# Shaping a nanobody against Arabidopsis TCHQD

Our target was TCHQD, a member of the glutathione S-transferase family from Arabidopsis thaliana. The site of interest was a mostly helical surface, rich in glutamate and arginine, with a few hydrophobic side chains among them and a strand and loops at its edges.

The target sequence: MQLYHHPYSIDSQRVRLALEEKGIDYTSYHVNPITGKHMDPSFFRMNPNAKLPVFRNGSHIILDTIEIIEYLERIAEVSSGIEDATFNREVVEWMRKIREWESKLFTLAHIPDNRRLYVSKFLRMVVIARMAESPDLASAYHRKLREAYDTEDKLKDPGALRRSKDHLLRLLDEVETKLEGTTYLAGNEFSMADVMLIPVLARLSLLDLEEEYISSRKNLAEYWALVRRRPSYKKVIGRYFNGWRKYATLVKTWMFVRVRSLLRKY

The starting binder, a nanobody of 123 residues: QVQLQESGGGLVQPGGSLRLSCAASGFTFSSYAMSWVRQAPGEGREWVSSISSSGGTTYYADSVKGRFTIARDNVKNTLYLLMDSLKSDDTAVYYCARDYRYTGSYKPYFDYWGQGTQVTVSS

Modelled complex:
């Protein structure tokens, strides 16, 4: 089993947490989307939406995060001989609800404009170069270019940003209420609902927003402390959020983008 | 309210083709796996085919594999069943059904059904 991902991607973290919690072995391939490597023609043919993560098991390729998680659930059921033992309607309801919050717009709104625009210009030039190099993929690359412009337009819309924040606040209030009666999101046992939520909380921690969104909610704060002790969290997220790895990743990414821009090698 | 409306059924000769459509409304279509189920006269419902929420994974019953193709258009909120090489055994009412989950399964969890469309294969 192979996973193409980036350690700081929310959806990548969701799939990796699921793999680790189920004890499923996989080969990890890091693809940094800020460098534009997810737009290389060979990778793009496998993944025309250019989204991470990409899960592969033999000839079976799955691109949707929740479809990957549900596939992993079925593999675990078959291996254990327990059919339908892991299915829970409440888990699926939480996964759907958490999925609906748009983390990309929220994240980009917390990045300084000059850095964001510099990277955005670089990625657009990468897409334009790939369109010229691979005419058979040109319509798919053009769709990605349009998506980039649409995202920039949303960032200029204060109403879209406010709606994203209000959505997160309502989601976290629902979580706070649920955690009054249960240890984990969908009951007293860890589930795929927690796998969907933990990377959201980790993103808030990465953006220095814990106090505003997490610590202000007693049950959520206790939950956040609890889930950070899990071996899966430490391996998938905690390892990459320590100061040296985080800064090394930022430095390497920035150097790559600047060198490629200066050399005009996209 | 969740609504599923099938269309495209009719009378066809053996070996013929039909394309069924199911228009979906009242929910986020792209967040659900979808299925076709059929019911022959005097018989129980038989699962025919399923498709994942994204359309990336498909499943077929052995009786229709190689002859039927399931597809979806998440922009138009429409599910399709392309039926080729039709046999008299394919005569049934065909229902569009929503799976509660994102991924289709050999054991789907249907929560909503359409009204059905009649397919009749006779010489």

Every structure and outcome here came from computation, and none was measured. Residues are numbered sequentially along each chain, without an antibody numbering scheme. In each round, a script placed mutations in the best design so far, which I'll call the current lead.

## CDR2 and the middle of CDR3

Round 1 made T57S in the binder's second recognition loop, CDR2, along with Y102W and T103S in CDR3. Against the starting design, these were predicted to leave the nanobody a poorer binder. Two threonines each lost a methyl group and an aromatic ring grew, but neither design could be placed reliably on the target, so no contact explained the drop. The starting design remained the current lead.

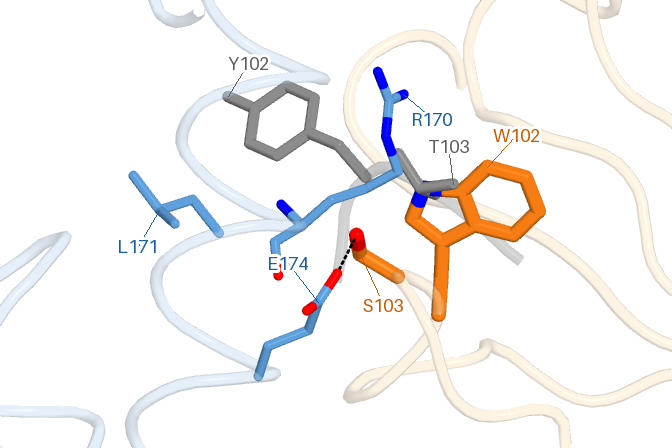
T103S and Y102W near target Arg170, Leu171 and Glu174, with the old binder laid onto the new pose, old side chains in gray, new ones in orange and target residues in blue. Only one of the repeated predictions is pictured each time, with dashes for its possible hydrogen bonds; the text counts only contacts that most of the models share.

Round 2 paired T57S with S105Y. In this variant, the modelled bond with the target was stronger than in the current lead. The nanobody now settled into a credible position, with its new Tyr105 against target Arg74, while its Ser57 found no consistent partner. An aromatic ring offers arginine a broad face that serine cannot, so I would suspect the tyrosine, although it was not tested alone. Both mutations were carried forward.

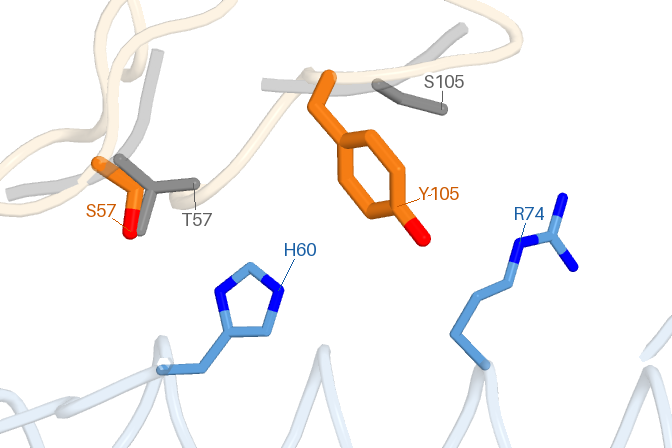
S105Y and T57S, shown with target His60 and Arg74.

## The loops facing target Glu70 and Arg96

Round 3 combined Y32W, Y102H, Y106Q, K107H and Y109F. Here's the takeaway: predicted binding deteriorated sharply. In the current lead, binder Tyr102 lay against target Ile66, Glu70, Val92 and Arg96, with a backbone hydrogen bond to that glutamate. Binder Tyr32, Tyr106 and Tyr109 rested on target Arg96, Arg74 and Phe87, respectively, and binder Lys107 formed a salt bridge with target Glu83. With all of these changed, the nanobody had no dependable placement. No single mutation could be blamed, and the set was dropped.

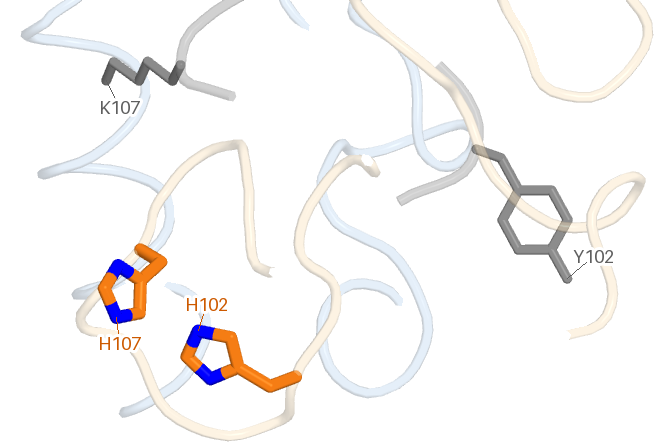
Y102H and K107H, with the old binder laid onto the new pose and no target residue near enough to draw.

Round 4 brought S53N, Y100H, R101H, T103V and D111W. Computed affinity afterward stood far below that of the current lead. Before the change, binder Ser53 and Thr103 hydrogen-bonded to target Glu67 and Glu70, respectively, and binder Asp111 paired with target Arg89. Binder Tyr100 covered target Phe87, Arg89 and Val92, while its neighbor Arg101 only grazed the surface. The variant found no convincing position and was discarded. Losing a hydroxyl at 103, a charge at 111 and ring surface at 100 could each have contributed.

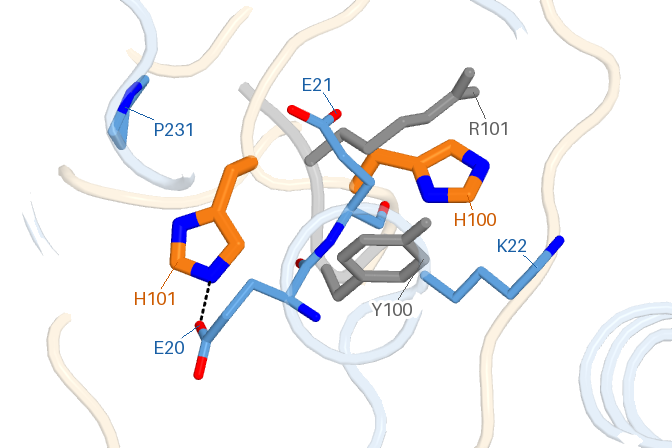
Y100H and R101H near target Glu20, Glu21, Lys22 and Pro231, with the old binder laid onto the new pose.

In round 5, T103S and Y112S, when placed in the current lead, left predicted binding about where it was. Binder Ser103 gave up threonine's contact with target Glu67 but kept the hydrogen bonds to target Glu70, suggesting that the methyl group was dispensable. Binder position 112 had no regular partner before or after. Elsewhere, binder Tyr100 gained a hydrogen bond to target Glu93, while binder Ser31 lost its hold on target Arg96. The current lead stayed as it was.

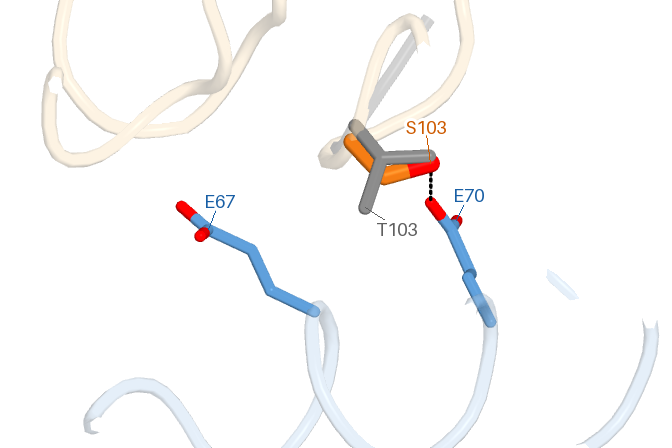
T103S beside target Glu67 and Glu70.

## The aromatic positions of CDR3

Round 6 repeated T103S and Y112S together with S35N, Y100W and Y106W. Against the current lead, this set was predicted to make a far better binder. Binder Trp100 kept the contacts with target Arg89 and Val92 and the backbone hydrogen bond to target Arg96, while trading target Phe87 for Asn88. Binder Trp106 still lay on target Arg74 and now reached Glu70 as well. Binder Ser103 held that glutamate only through its backbone, and binder positions 35 and 112 remained without lasting contacts.

Tryptophan's larger ring can cover both hydrophobic groups and the carbon stems of charged side chains. Since T103S and Y112S had been neutral together, the tryptophans were the likeliest contributors, though neither was separated from the other or from S35N. All five mutations entered the current lead.

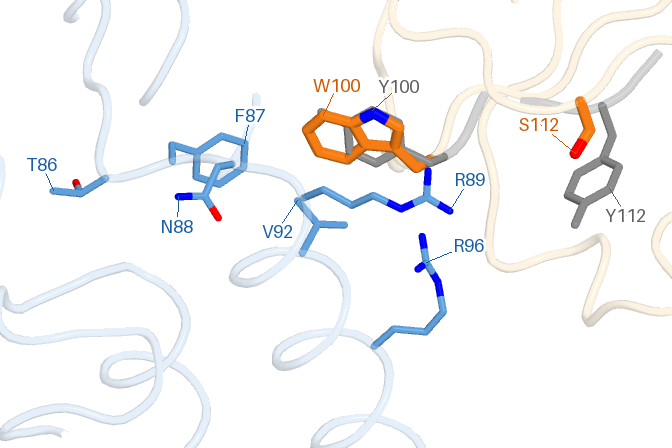
Y100W and Y112S, shown with target Thr86, Phe87, Asn88, Arg89, Val92 and Arg96.

Round 7 tried W100E and Y105A. In this variant, the computed bond with the target was much weaker than in the current lead. The mutations removed the ring lying on target Asn88, Arg89 and Val92, and the tyrosine that leaned on and hydrogen-bonded to target Arg74. No trustworthy placement remained. You might expect glutamate to suit the nearby arginines, but its charge apparently could not make up for both rings. Neither mutation was kept.

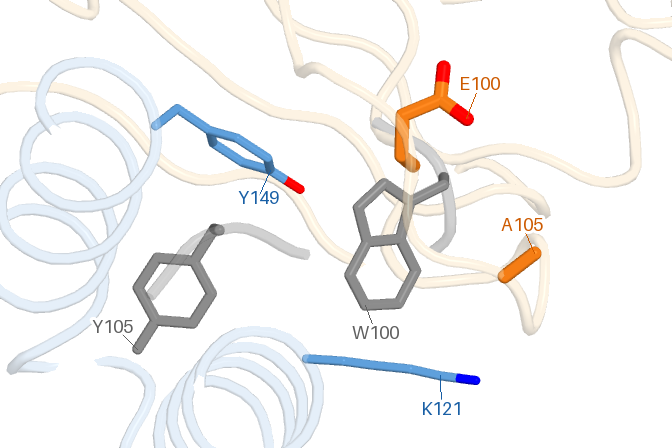
W100E and Y105A near target Lys121 and Tyr149, with the old binder laid onto the new pose.

Round 8 introduced S52Y, Y102M and Y105E. The takeaway was that expected binding fell steeply. Binder Ser52 had hydrogen-bonded to target Glu67, binder Tyr102 had nestled among target Ile66, Val92 and Arg96, and binder Tyr105 had held target Arg74. The variant's position was too uncertain for new contacts to be read. Crowding at 52 or the loss of either ring were plausible causes, and the current lead stood.

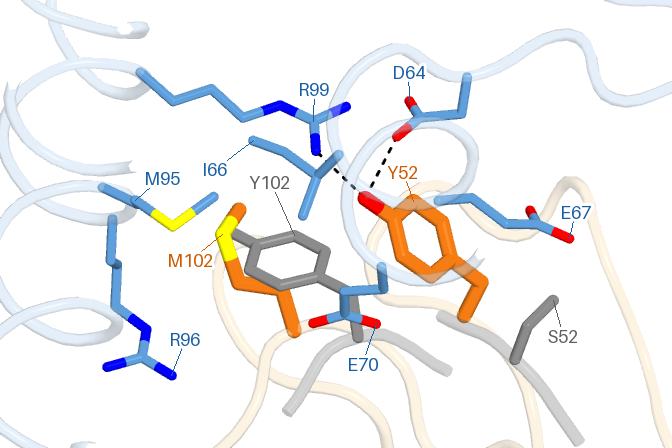
Y102M and S52Y, shown with target residues including Ile66, Glu67, Glu70 and Arg96.

## The edges of the CDR3 contact

Round 9 made S50T and G104S. Predicted affinity probably stood below that of the current lead. Neither new side chain engaged the target consistently, and binder Gly104 had only brushed target Glu70. Next door, binder Tyr105 gained contact with target Glu70 and Tyr71, and its hydrogen bond to target Arg74 passed from its side chain to its backbone. These shifts gave no clear explanation, and the pair was left behind.

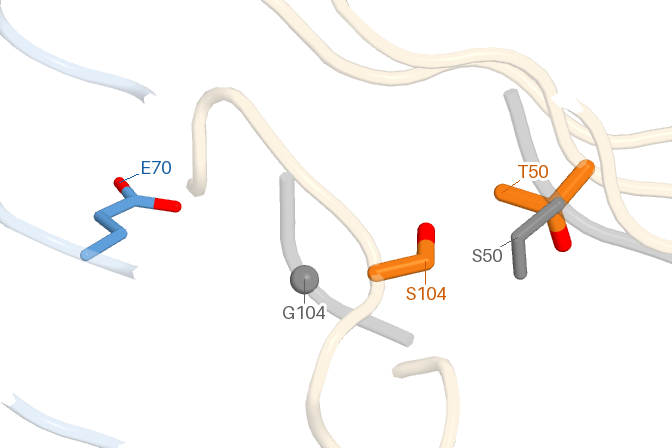
G104S and S50T, shown with target Glu70.

In round 10, S57T, G104N and Y109E shifted modelled binding favorably relative to the current lead. The restored binder Thr57 just skimmed target His60. Binder Asn104 and Glu109 had no stable partners, and the hydrogen bond from the old Tyr109 to target Glu83 was gone. The gain may have been indirect, because binder Tyr105 now hydrogen-bonded to target His60, lay against target Tyr71 and held target Arg74 through its backbone. Much of that rearrangement had also appeared in round 9, however, so it was at best a partial explanation. All three mutations were carried forward.

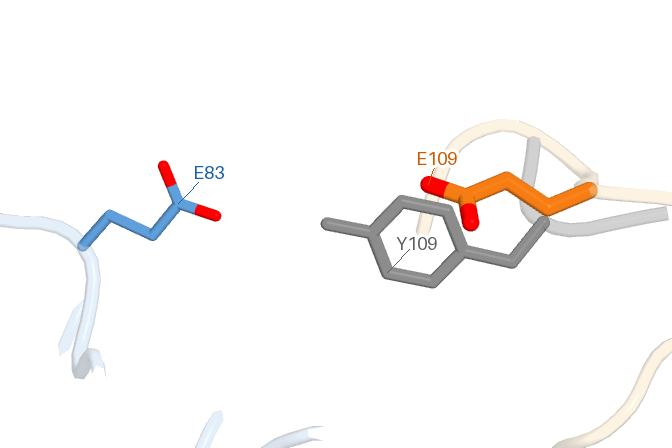
Y109E beside target Glu83.

## CDR2 and the surface from target His60 to Glu70

Round 11 tested T28K and T57Q. Against the current lead, they were predicted to leave the binder essentially unchanged. Binder Lys28, like the threonine before it, made only glancing contact with target Glu100, despite their opposite charges. The longer binder Gln57 rested on target His60 and hydrogen-bonded to the backbone of target Ile61. A new hydrogen bond can do little more than replace one to water, which may have happened here. The pair was not adopted.

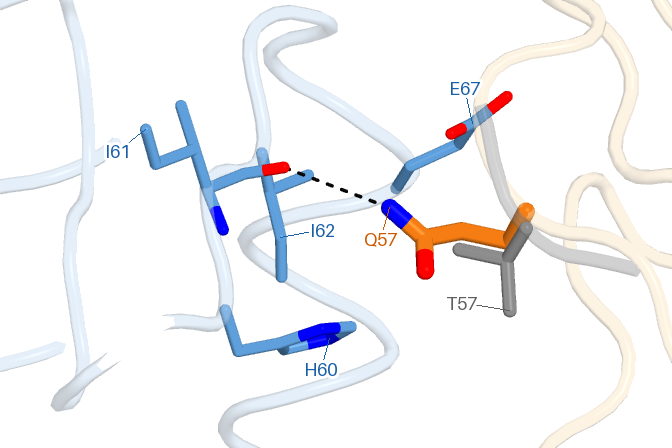
T57Q, shown with target His60, Ile61, Ile62 and Glu67.

Round 12 made T57I alone. In this variant, the predicted bond with the target was slightly weaker than in the current lead. The binder side chain exchanged a faint contact with target His60 for one with target Glu67. Because serine, threonine and glutamine had all been accommodated here, I would infer a mild preference for a polar side chain. The binder kept Thr57.

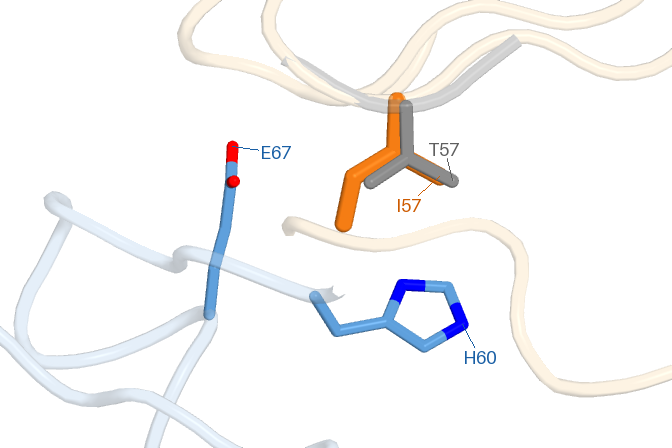
T57I, shown with target His60 and Glu67.

Round 13 combined S50Y with N104S. The message for this pair was that computed binding deteriorated greatly. Binder Ser104 gained hydrogen bonds to target Glu70, yet binder Ser53 lost those to target Glu67, and binder Tyr32 lost its hydrogen bond to target Arg96. Binder Tyr50, like the serine it replaced, had no persistent contact with the target, but its bulk may have displaced the neighboring loops. Both mutations were dropped.

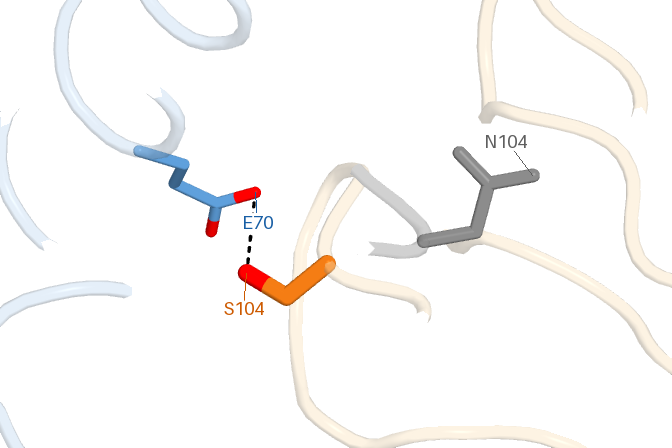
N104S beside target Glu70.

Round 14 combined S54T with N104S. Expected affinity stood about level with that of the current lead. Binder Thr54 preserved serine's hydrogen bonds to target Glu67 and added packing against that residue and target Asp64, with no evident net benefit. Binder Ser104 had no consistent partner this time. Its tolerance here pointed toward S50Y as the likelier problem in round 13. The current lead was retained.

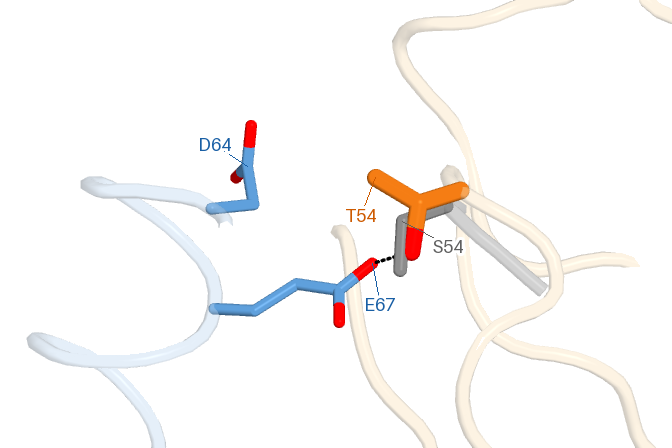
S54T, shown with target Asp64 and Glu67.

## The whole interface

The best design overall came from round 10. It had a confidently modelled interface and was predicted to bind far better than the start, from which it differed by S35N, Y100W, T103S, G104N, S105Y, Y106W, Y109E and Y112S.

Its sequence: QVQLQESGGGLVQPGGSLRLSCAASGFTFSSYAMNWVRQAPGEGREWVSSISSSGGTTYYADSVKGRFTIARDNVKNTLYLLMDSLKSDDTAVYYCARDWRYSNYWKPEFDSWGQGTQVTVSS

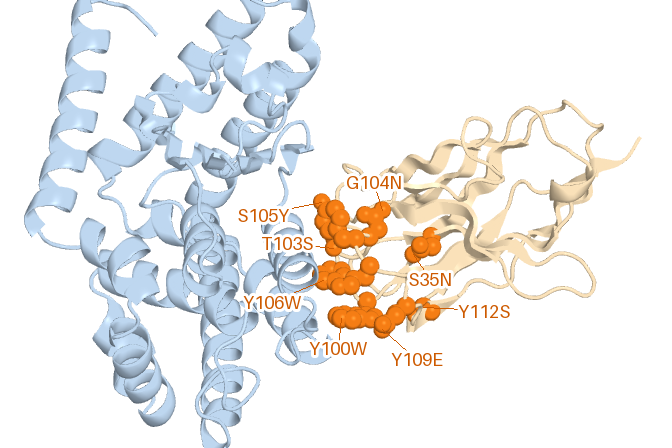
The whole final complex, with the target in pale blue, the binder in pale orange and the side chains that differ from the start as orange spheres.

So what did this target want? The predictions favored an aromatic CDR3 spread over the target's arginines and hydrophobic patches. Binder Trp100 lay on target Asn88, Arg89 and Val92, and binder Tyr102 on target Ile66, Val92 and Arg96. Binder Tyr105 and Trp106 shared target Arg74 and hydrogen-bonded to target His60 and Glu77, respectively. Around those rings, the predictions favored small hydroxyl side chains, with binder Ser52, Ser53 and serine or threonine at 54 holding target Glu67, and serine or threonine at binder position 103 holding target Glu70. From CDR1, binder Ser31 and Tyr32 added their hold on target Arg96.

Binder positions 28, 57, 104 and 112 appeared more forgiving, with a slight lean toward polarity at 57. The predictions argued against replacing the central rings with smaller or charged side chains, and against adding bulk at binder positions 50 and 52, although those warnings all came from mutations made in combination.